# Redesigning a minibinder for a bacterial nucleotidyl transferase domain

The target was a bacterial polymerase nucleotidyl transferase domain-containing protein.

Target sequence: MGTKHQIFPTKELLDQNRSEIREICRRYAVHSLRLFGSIALGKGHRDSDIDILVRFKRPVGFFHLVRLERELSKLLGVTVDLVTEKSLSPYIRTQVMASSRVLYESA

Starting binder: QGPSPKEQIREILDILEMMGAEDLDELRDEAEEADPDVAERLEALLELLEELEEQPIDYFNEEEISRRLRRLMRKIDEAEEAAA

The two are predicted to dock like this:
Amino acid sequence: MGTKHQIFPTKELLDQNRSEIREICRRYAVHSLRLFGSIALGKGHRDSDIDILVRFKRPVGFFHLVRLERELSKLLGVTVDLVTEKSLSPYIRTQVMASSRVLYESA
Amino acid sequence: QGPSPKEQIREILDILEMMGAEDLDELRDEAEEADPDVAERLEALLELLEELEEQPIDYFNEEEISRRLRRLMRKIDEAEEAAA
């Protein structure tokens, strides 16, 4: 019996849902998703958010961003926090980009 | 201080989902069947939602977005009162 009754925010959870993530990304005009933060560093806890940096193929509004975030959270069963590059503080942007991992990139 | 635009929108979408109205088509259908007072409030809500969804993230500054989201929240409250 595995621990399937509790969903932990892990890199393995993301890998297990790769096809569905790709499909959602296509519907939302996503150029790329990059995992960063505690989960990317392997330091996540049960209550950790999955921090994801998103770039879109075209300019989008806040509702578009939040709807995508909600779909990913519902798919994964854990809280996803989507951010854009422009929303990152300049002081941490370089560090985030250097430590991030690609989850999805459009062709 | 106050909530970010993203936090405000999360709350708005949660409330709309609880009202059974997260889908704009469903909300539009509800407005067409409602009493005139409720319909007017739902149509005003729809207009603001469509306006906010069309604008890119960086089109408005943060204060301007927050002001529009607070206006949207008031219209949601008015629609809820009319439906009660």

All structures and effects described here came from a prediction model, and real binding may differ.

Variant 1. Here two replacements in the binder's first helix, R to Y at position 10 and L to F at position 13, lowered predicted binding sharply. R10 had formed salt bridges with the target's E69 and D81, while L13 lay against its F63, V66, R67 and R70. The model could no longer place the binder reliably. Lost charge pairing or crowding by the new rings could have been responsible.

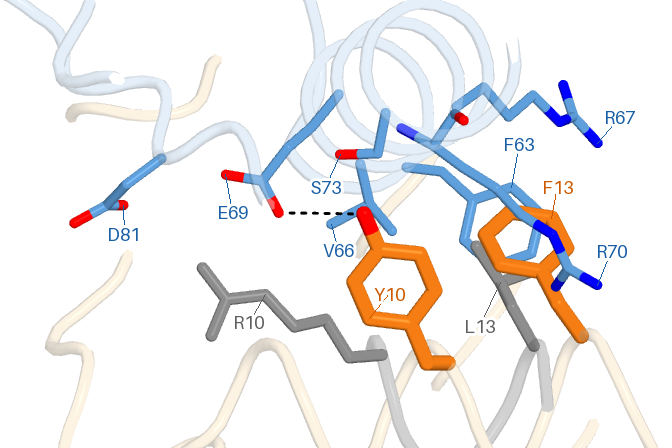
The replacements at positions 10 and 13 near target F63, V66, E69, R70 and D81, with old side chains in gray, new ones in orange and target residues in blue. These views use one predicted model apiece and draw its polar contacts as dashes; the description keeps to bonds found in a majority of the models.

Variant 2. Predicted binding with I to V at position 57 improved, making this the running best. This loop residue kept its backbone hydrogen bond to target V60 and its packing against G61 and F62, but no longer packed against V60 or L65. Elsewhere, binder L52 gained a backbone hydrogen bond to target F62. Valine is branched like isoleucine but one carbon smaller, which may have let the loop settle more comfortably.

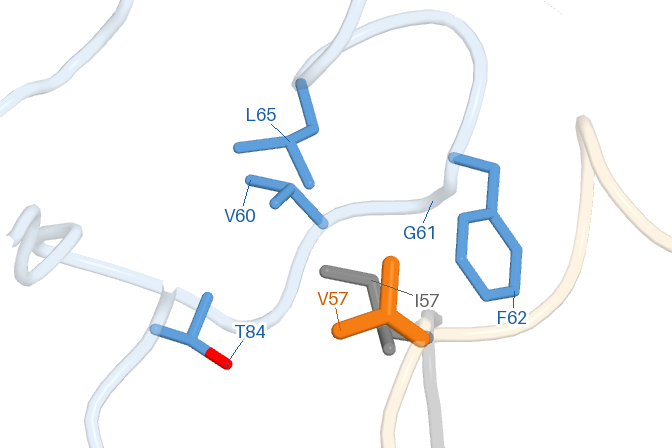
I to V at position 57, with target V60, G61, F62 and L65.

Variant 3. Predicted affinity for the variant with Q to S at position 1 and P to A at position 56 went far down, and no dependable complex emerged. Binder Q1 had no lasting contact with the target, whereas P56 rested on target P59. That made the proline the likelier cause, though this pair could not settle it.

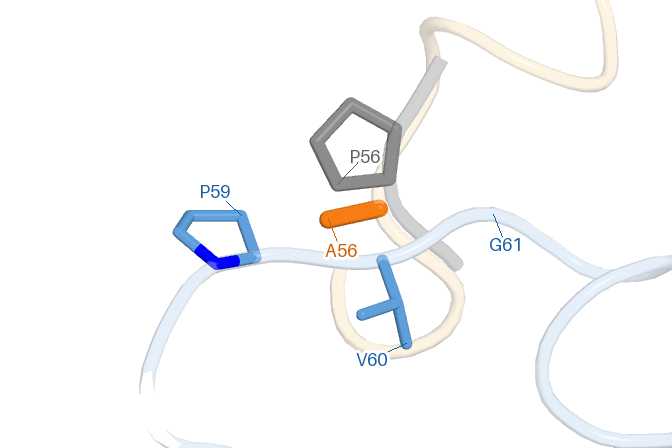
P to A at position 56, with target P59, V60 and G61.

Variant 4. Here K to L at position 6, together with P to A at position 56, cut predicted binding heavily and left the binder's placement uncertain. Binder K6 had paired with target E69 and D81 and donated a hydrogen bond to the backbone of L82. A leucine side chain can do neither, but the proline was removed too, so the blame could not be divided.

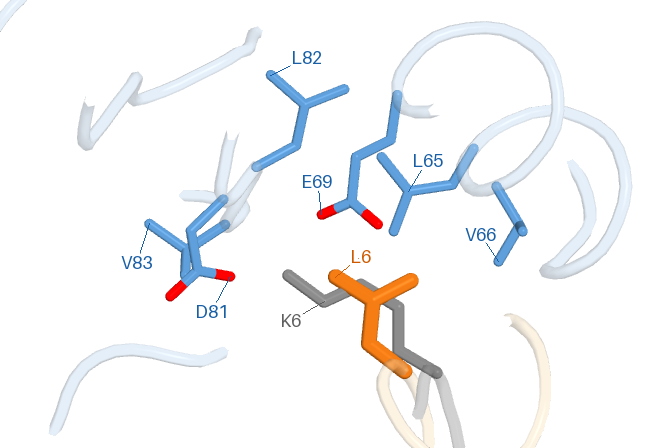
K to L at position 6, with target E69, D81 and L82.

Variant 5. Predicted binding with R to A at position 10 and E to W at position 62 worsened greatly, with no reliable pose. Alanine removed the binder's salt bridge from R10 to target E69. In the fourth helix, binder E62 had leaned on the target's F62, where a tryptophan may have been too bulky.

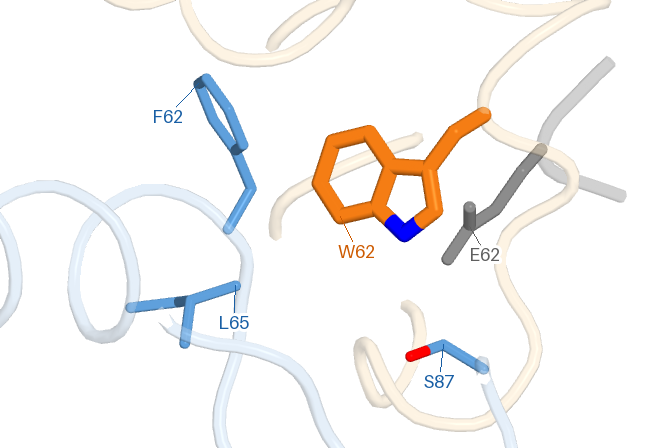
E to W at binder position 62, with target F62, L65 and S87.

Variant 6. Predicted affinity for the variant with G to P at position 2, L to I at position 49 and E to D at position 53 stayed about the same, so it was not kept. Position 2 remained clear of the target, and I49 met target F63 as leucine had. D53 gave up a salt bridge to target R67 but hydrogen-bonded to the backbone of F62, F63 and H64. Binder L52 lost its own bond to F62, so gains and losses may have cancelled.

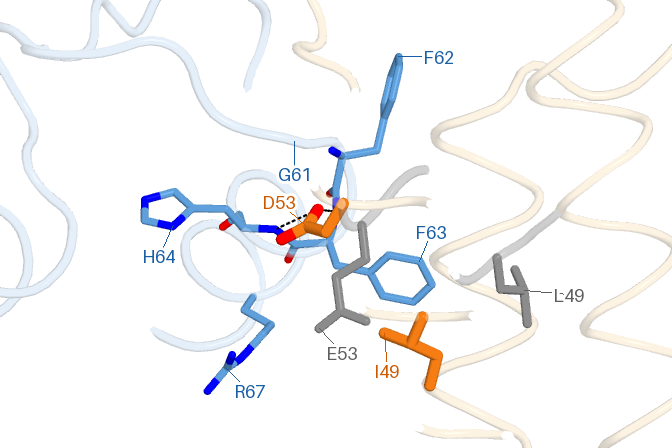
The replacements at positions 49 and 53, with target G61, F62, F63, H64 and R67.

Variant 7. Here P to A at position 56, on its own, lowered predicted binding steeply, and again no trustworthy pose was found. This replacement was therefore enough to account for variants 3 and 4. Besides touching target P59, proline restricts the backbone, and it may have held the loop in shape for binder V57 to bond with target V60.

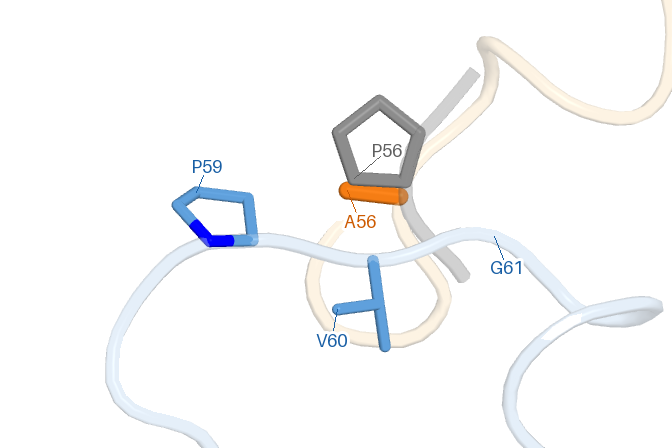
P to A at position 56, beside target P59, V60 and G61.

Variant 8. Predicted binding with I to V at position 9 and L to I at position 49 improved greatly, and both joined V57 in the running best. V9 still touched target F62, F63 and V66, and I49 still touched F63. Around them, binder K6 reached target F62, I12 reached F63, and R10 regained its salt bridge to D81, although E53 lost its bridge to R67. The reshaped hydrophobic surface perhaps seated the first helix better. I49 had appeared in variant 6 without a net gain, but neither replacement was tested alone.

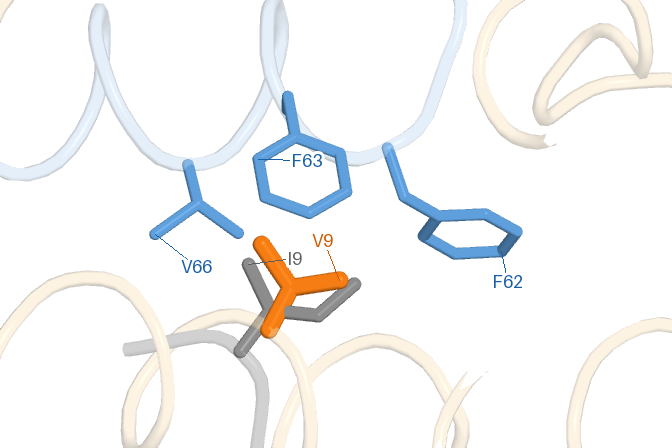
I to V at position 9, with target F62, F63 and V66.

Variant 9. Predicted affinity for the variant with R to K at position 10, E to Q at position 17 and I to V at position 49 went down a long way, and the pose became unreliable. Binder E17 had paired with target R70 and K74, which neutral glutamine cannot do by charge. Lysine offers fewer hydrogen bonds than arginine to target E69 and D81, and valine less surface than isoleucine to F63. Any of these could have contributed.

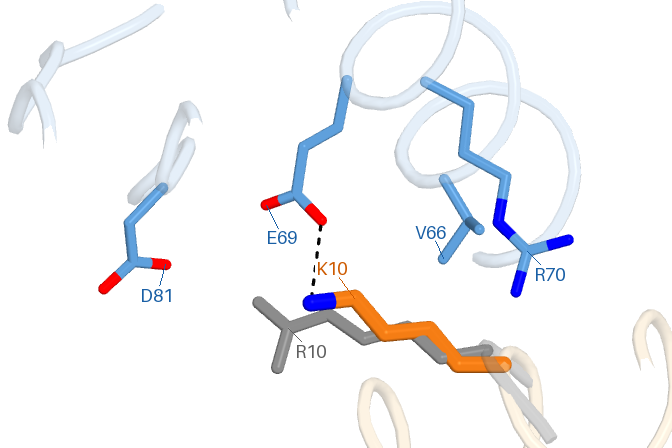
R to K at position 10, with target V66, E69, R70 and D81.

Variant 10. Here V to L at position 9, D to W at position 14 and V to D at position 57 reduced predicted binding drastically, leaving no convincing complex. The set enlarged a side chain facing target F62, F63 and V66, and removed binder D14's salt bridge to R70. It also put a charge where V57 had met target V60, G61, F62 and L65, a nonpolar patch that would be expected to suit aspartate poorly.

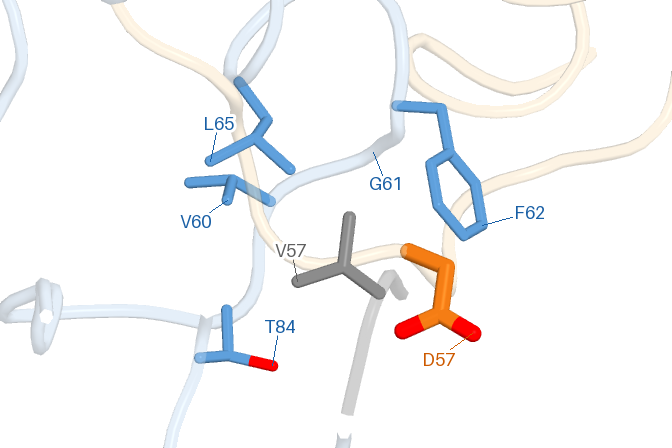
V to D at position 57, laid onto the earlier design's pose, with target V60, G61, F62 and L65.

Variant 11. Predicted binding with P to A at position 56, now made in the design carrying V9 and I49, worsened greatly. This time a pose survived, and alanine still touched target P59. However, binder E53, which in the running best hydrogen-bonded to the backbone of target F62 and F63, lost those bonds and paired with R67 instead. That fitted the idea that the proline organized the neighboring residues.

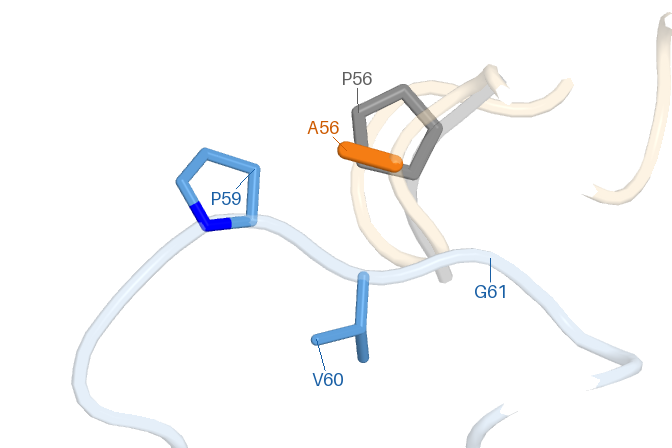
P to A at position 56, near target P59, V60 and G61.

Variant 12. Predicted affinity for the variant with L to M at position 24 and V to I at position 57 went down markedly. Both residues at position 24 only grazed target R67, and I57 had the same partners as V57. Binder E53 lost its hydrogen bond to the backbone of target F62. The contacts explained little of so large a drop, but the direction agreed with variant 2 in favoring valine.

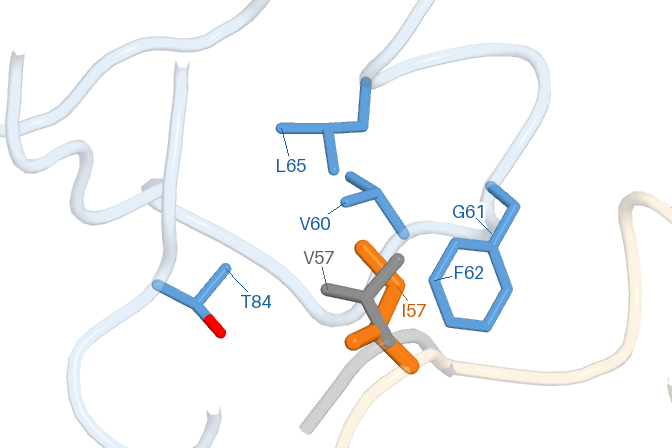
V to I at position 57, with target V60, G61, F62 and L65.

Variant 13. Here P to I at position 5, V to T at position 9 and Q to E at position 55 lowered predicted binding substantially. All three kept their target neighbors, with position 55 only brushing V60 and G61. Binder L13 lost contact with target V66, and E53 lost its bond to the F62 backbone. Threonine brought a hydroxyl up against target F62, F63 and V66, a plausible cost that could not be separated from the others.

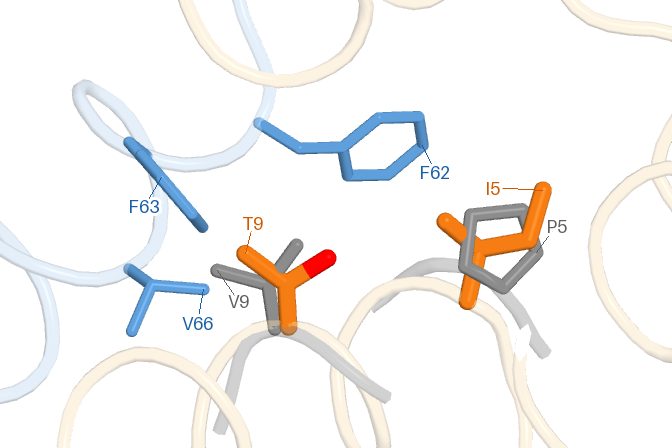
The replacements at positions 5 and 9, with target F62, F63 and V66.

Variant 14. Predicted binding with P to Y at position 5 and E to W at position 17 worsened severely, and the model found no settled pose. Tyrosine put a large ring where the compact proline had met target F62. Tryptophan removed the negative charge facing target R70 and K74. Either might have disrupted the interface.

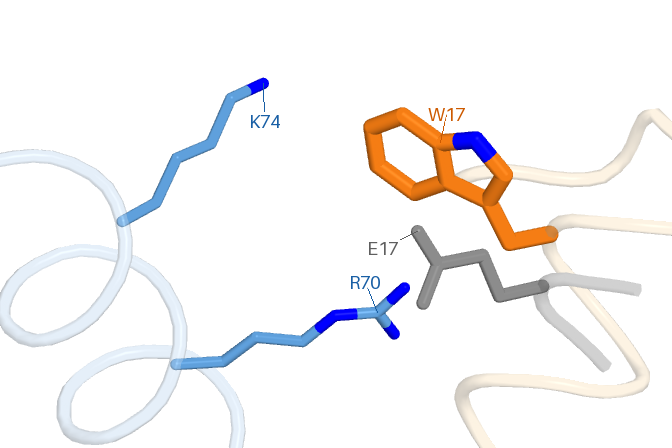
E to W at position 17, with target R70 and K74.

Variant 15. Predicted affinity for the variant with only P to I at position 5 went far down. Isoleucine still touched target F62, but binder E53 traded its bonds to the F62 and F63 backbone for a salt bridge to R67. Proline suits the start of a helix, and a larger side chain there may have shifted the binder. This replacement alone could have accounted for variant 13.

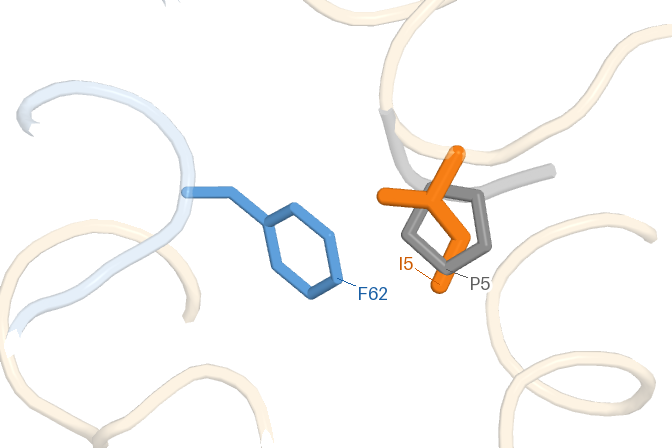
P to I at position 5, with target F62.

Variant 16. Here I to L at position 12 lowered predicted binding by a wide margin. Both side chains lay against target F63, and the contacts gave no explanation. The two residues differ only in where they branch, so precise shape may have mattered, either against the ring or within the binder's core.

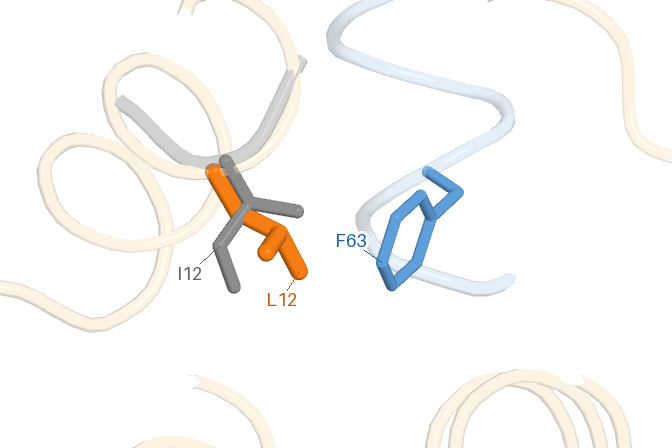
I to L at position 12, with target F63.

Variant 17. Predicted binding with K to L at position 6, A to I at position 21 and D to G at position 23 worsened greatly, with no credible pose. Binder A21 and D23 sat in a loop with little or no target contact. Losing K6's links to target E69, D81 and L82 was the most obvious explanation, though the loop replacements could also have disturbed the fold.

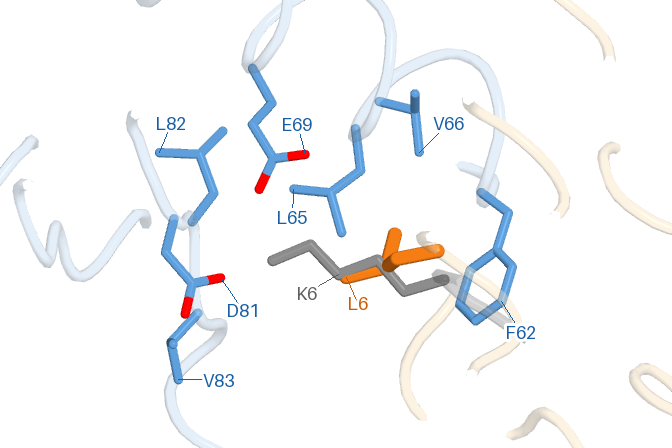
K to L at position 6, with target F62, L65, E69, D81 and L82.

Variant 18. Predicted affinity for the variant with L to V at position 52, E to D at position 53 and I to V at position 65 went up, and it became the running best. V52 stayed on target F63, D53 kept glutamate's bonds to the backbone of F62, F63 and H64, and binder V65 drew back to a faint touch on F62. With no new contacts, the cause was unclear. Each side chain was one carbon smaller, which may have eased the fit around the two rings.

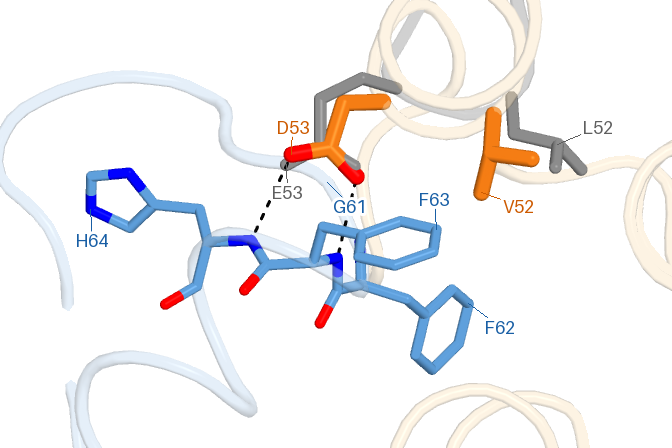
The replacements at positions 52 and 53, with target G61, F62, F63 and H64.

Variant 19. Predicted binding with R to K at position 10, L to I at position 24 and I to L at position 49 worsened, so the running best stood. K10 kept the salt bridge to target E69 and gained a hydrogen bond with R70, but lost D81. I24 and L49 still touched target R67 and F63, respectively. The missing bridge was a likely cost, though reversing the earlier replacement at position 49 may also have counted.

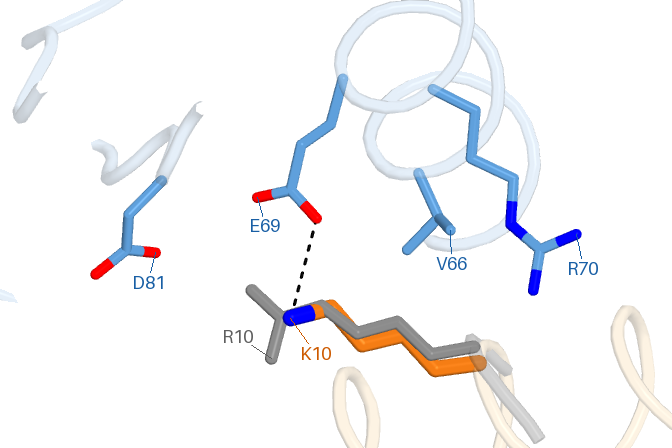
R to K at position 10, beside target V66, E69, R70 and D81.

The best design overall was variant 18, which carried V9, I49, V52, D53, V57 and V65. It had a confidently modelled interface and was predicted to bind far better than the starting binder.

Final binder: QGPSPKEQVREILDILEMMGAEDLDELRDEAEEADPDVAERLEALLELIEEVDEQPVDYFNEEEVSRRLRRLMRKIDEAEEAAA

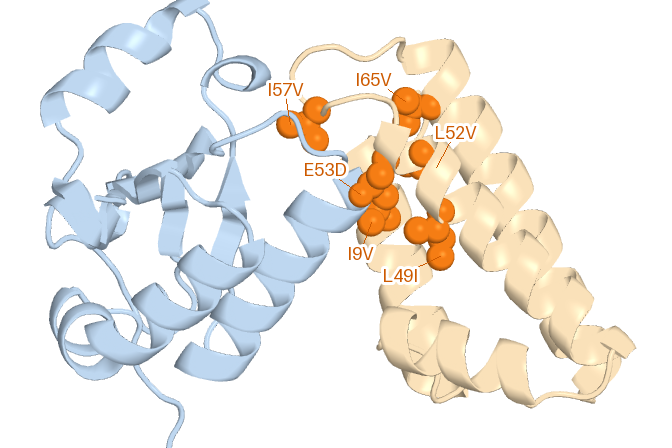
The final complex, with the target in pale blue, the binder in pale orange and side chains that differ from the start as orange spheres.

The predictions favored a closely fitted nonpolar surface around the target's F62, F63 and V66, built from binder P5, V9, I12, L13, I49, V52 and V57, with support from F60, L69 and L72. Modest side chains suited this patch, as every replacement that was kept preserved or reduced size. Single replacements supported proline at positions 5 and 56, isoleucine at 12 and valine at 57 most directly.

Around that patch, the predictions favored complementary charges: binder K6 and R10 facing target E69 and D81, and binder D14, E17 and E22 facing the basic pair R70 and K74. They also favored keeping hydrogen bonds to the target's backbone, from V57 to V60 and from a carboxylate at position 53 to residues 62 to 64. They argued against replacing either proline and, less directly because these came in combinations, against removing the charges, adding large aromatic rings or putting polar groups at positions 9 and 57.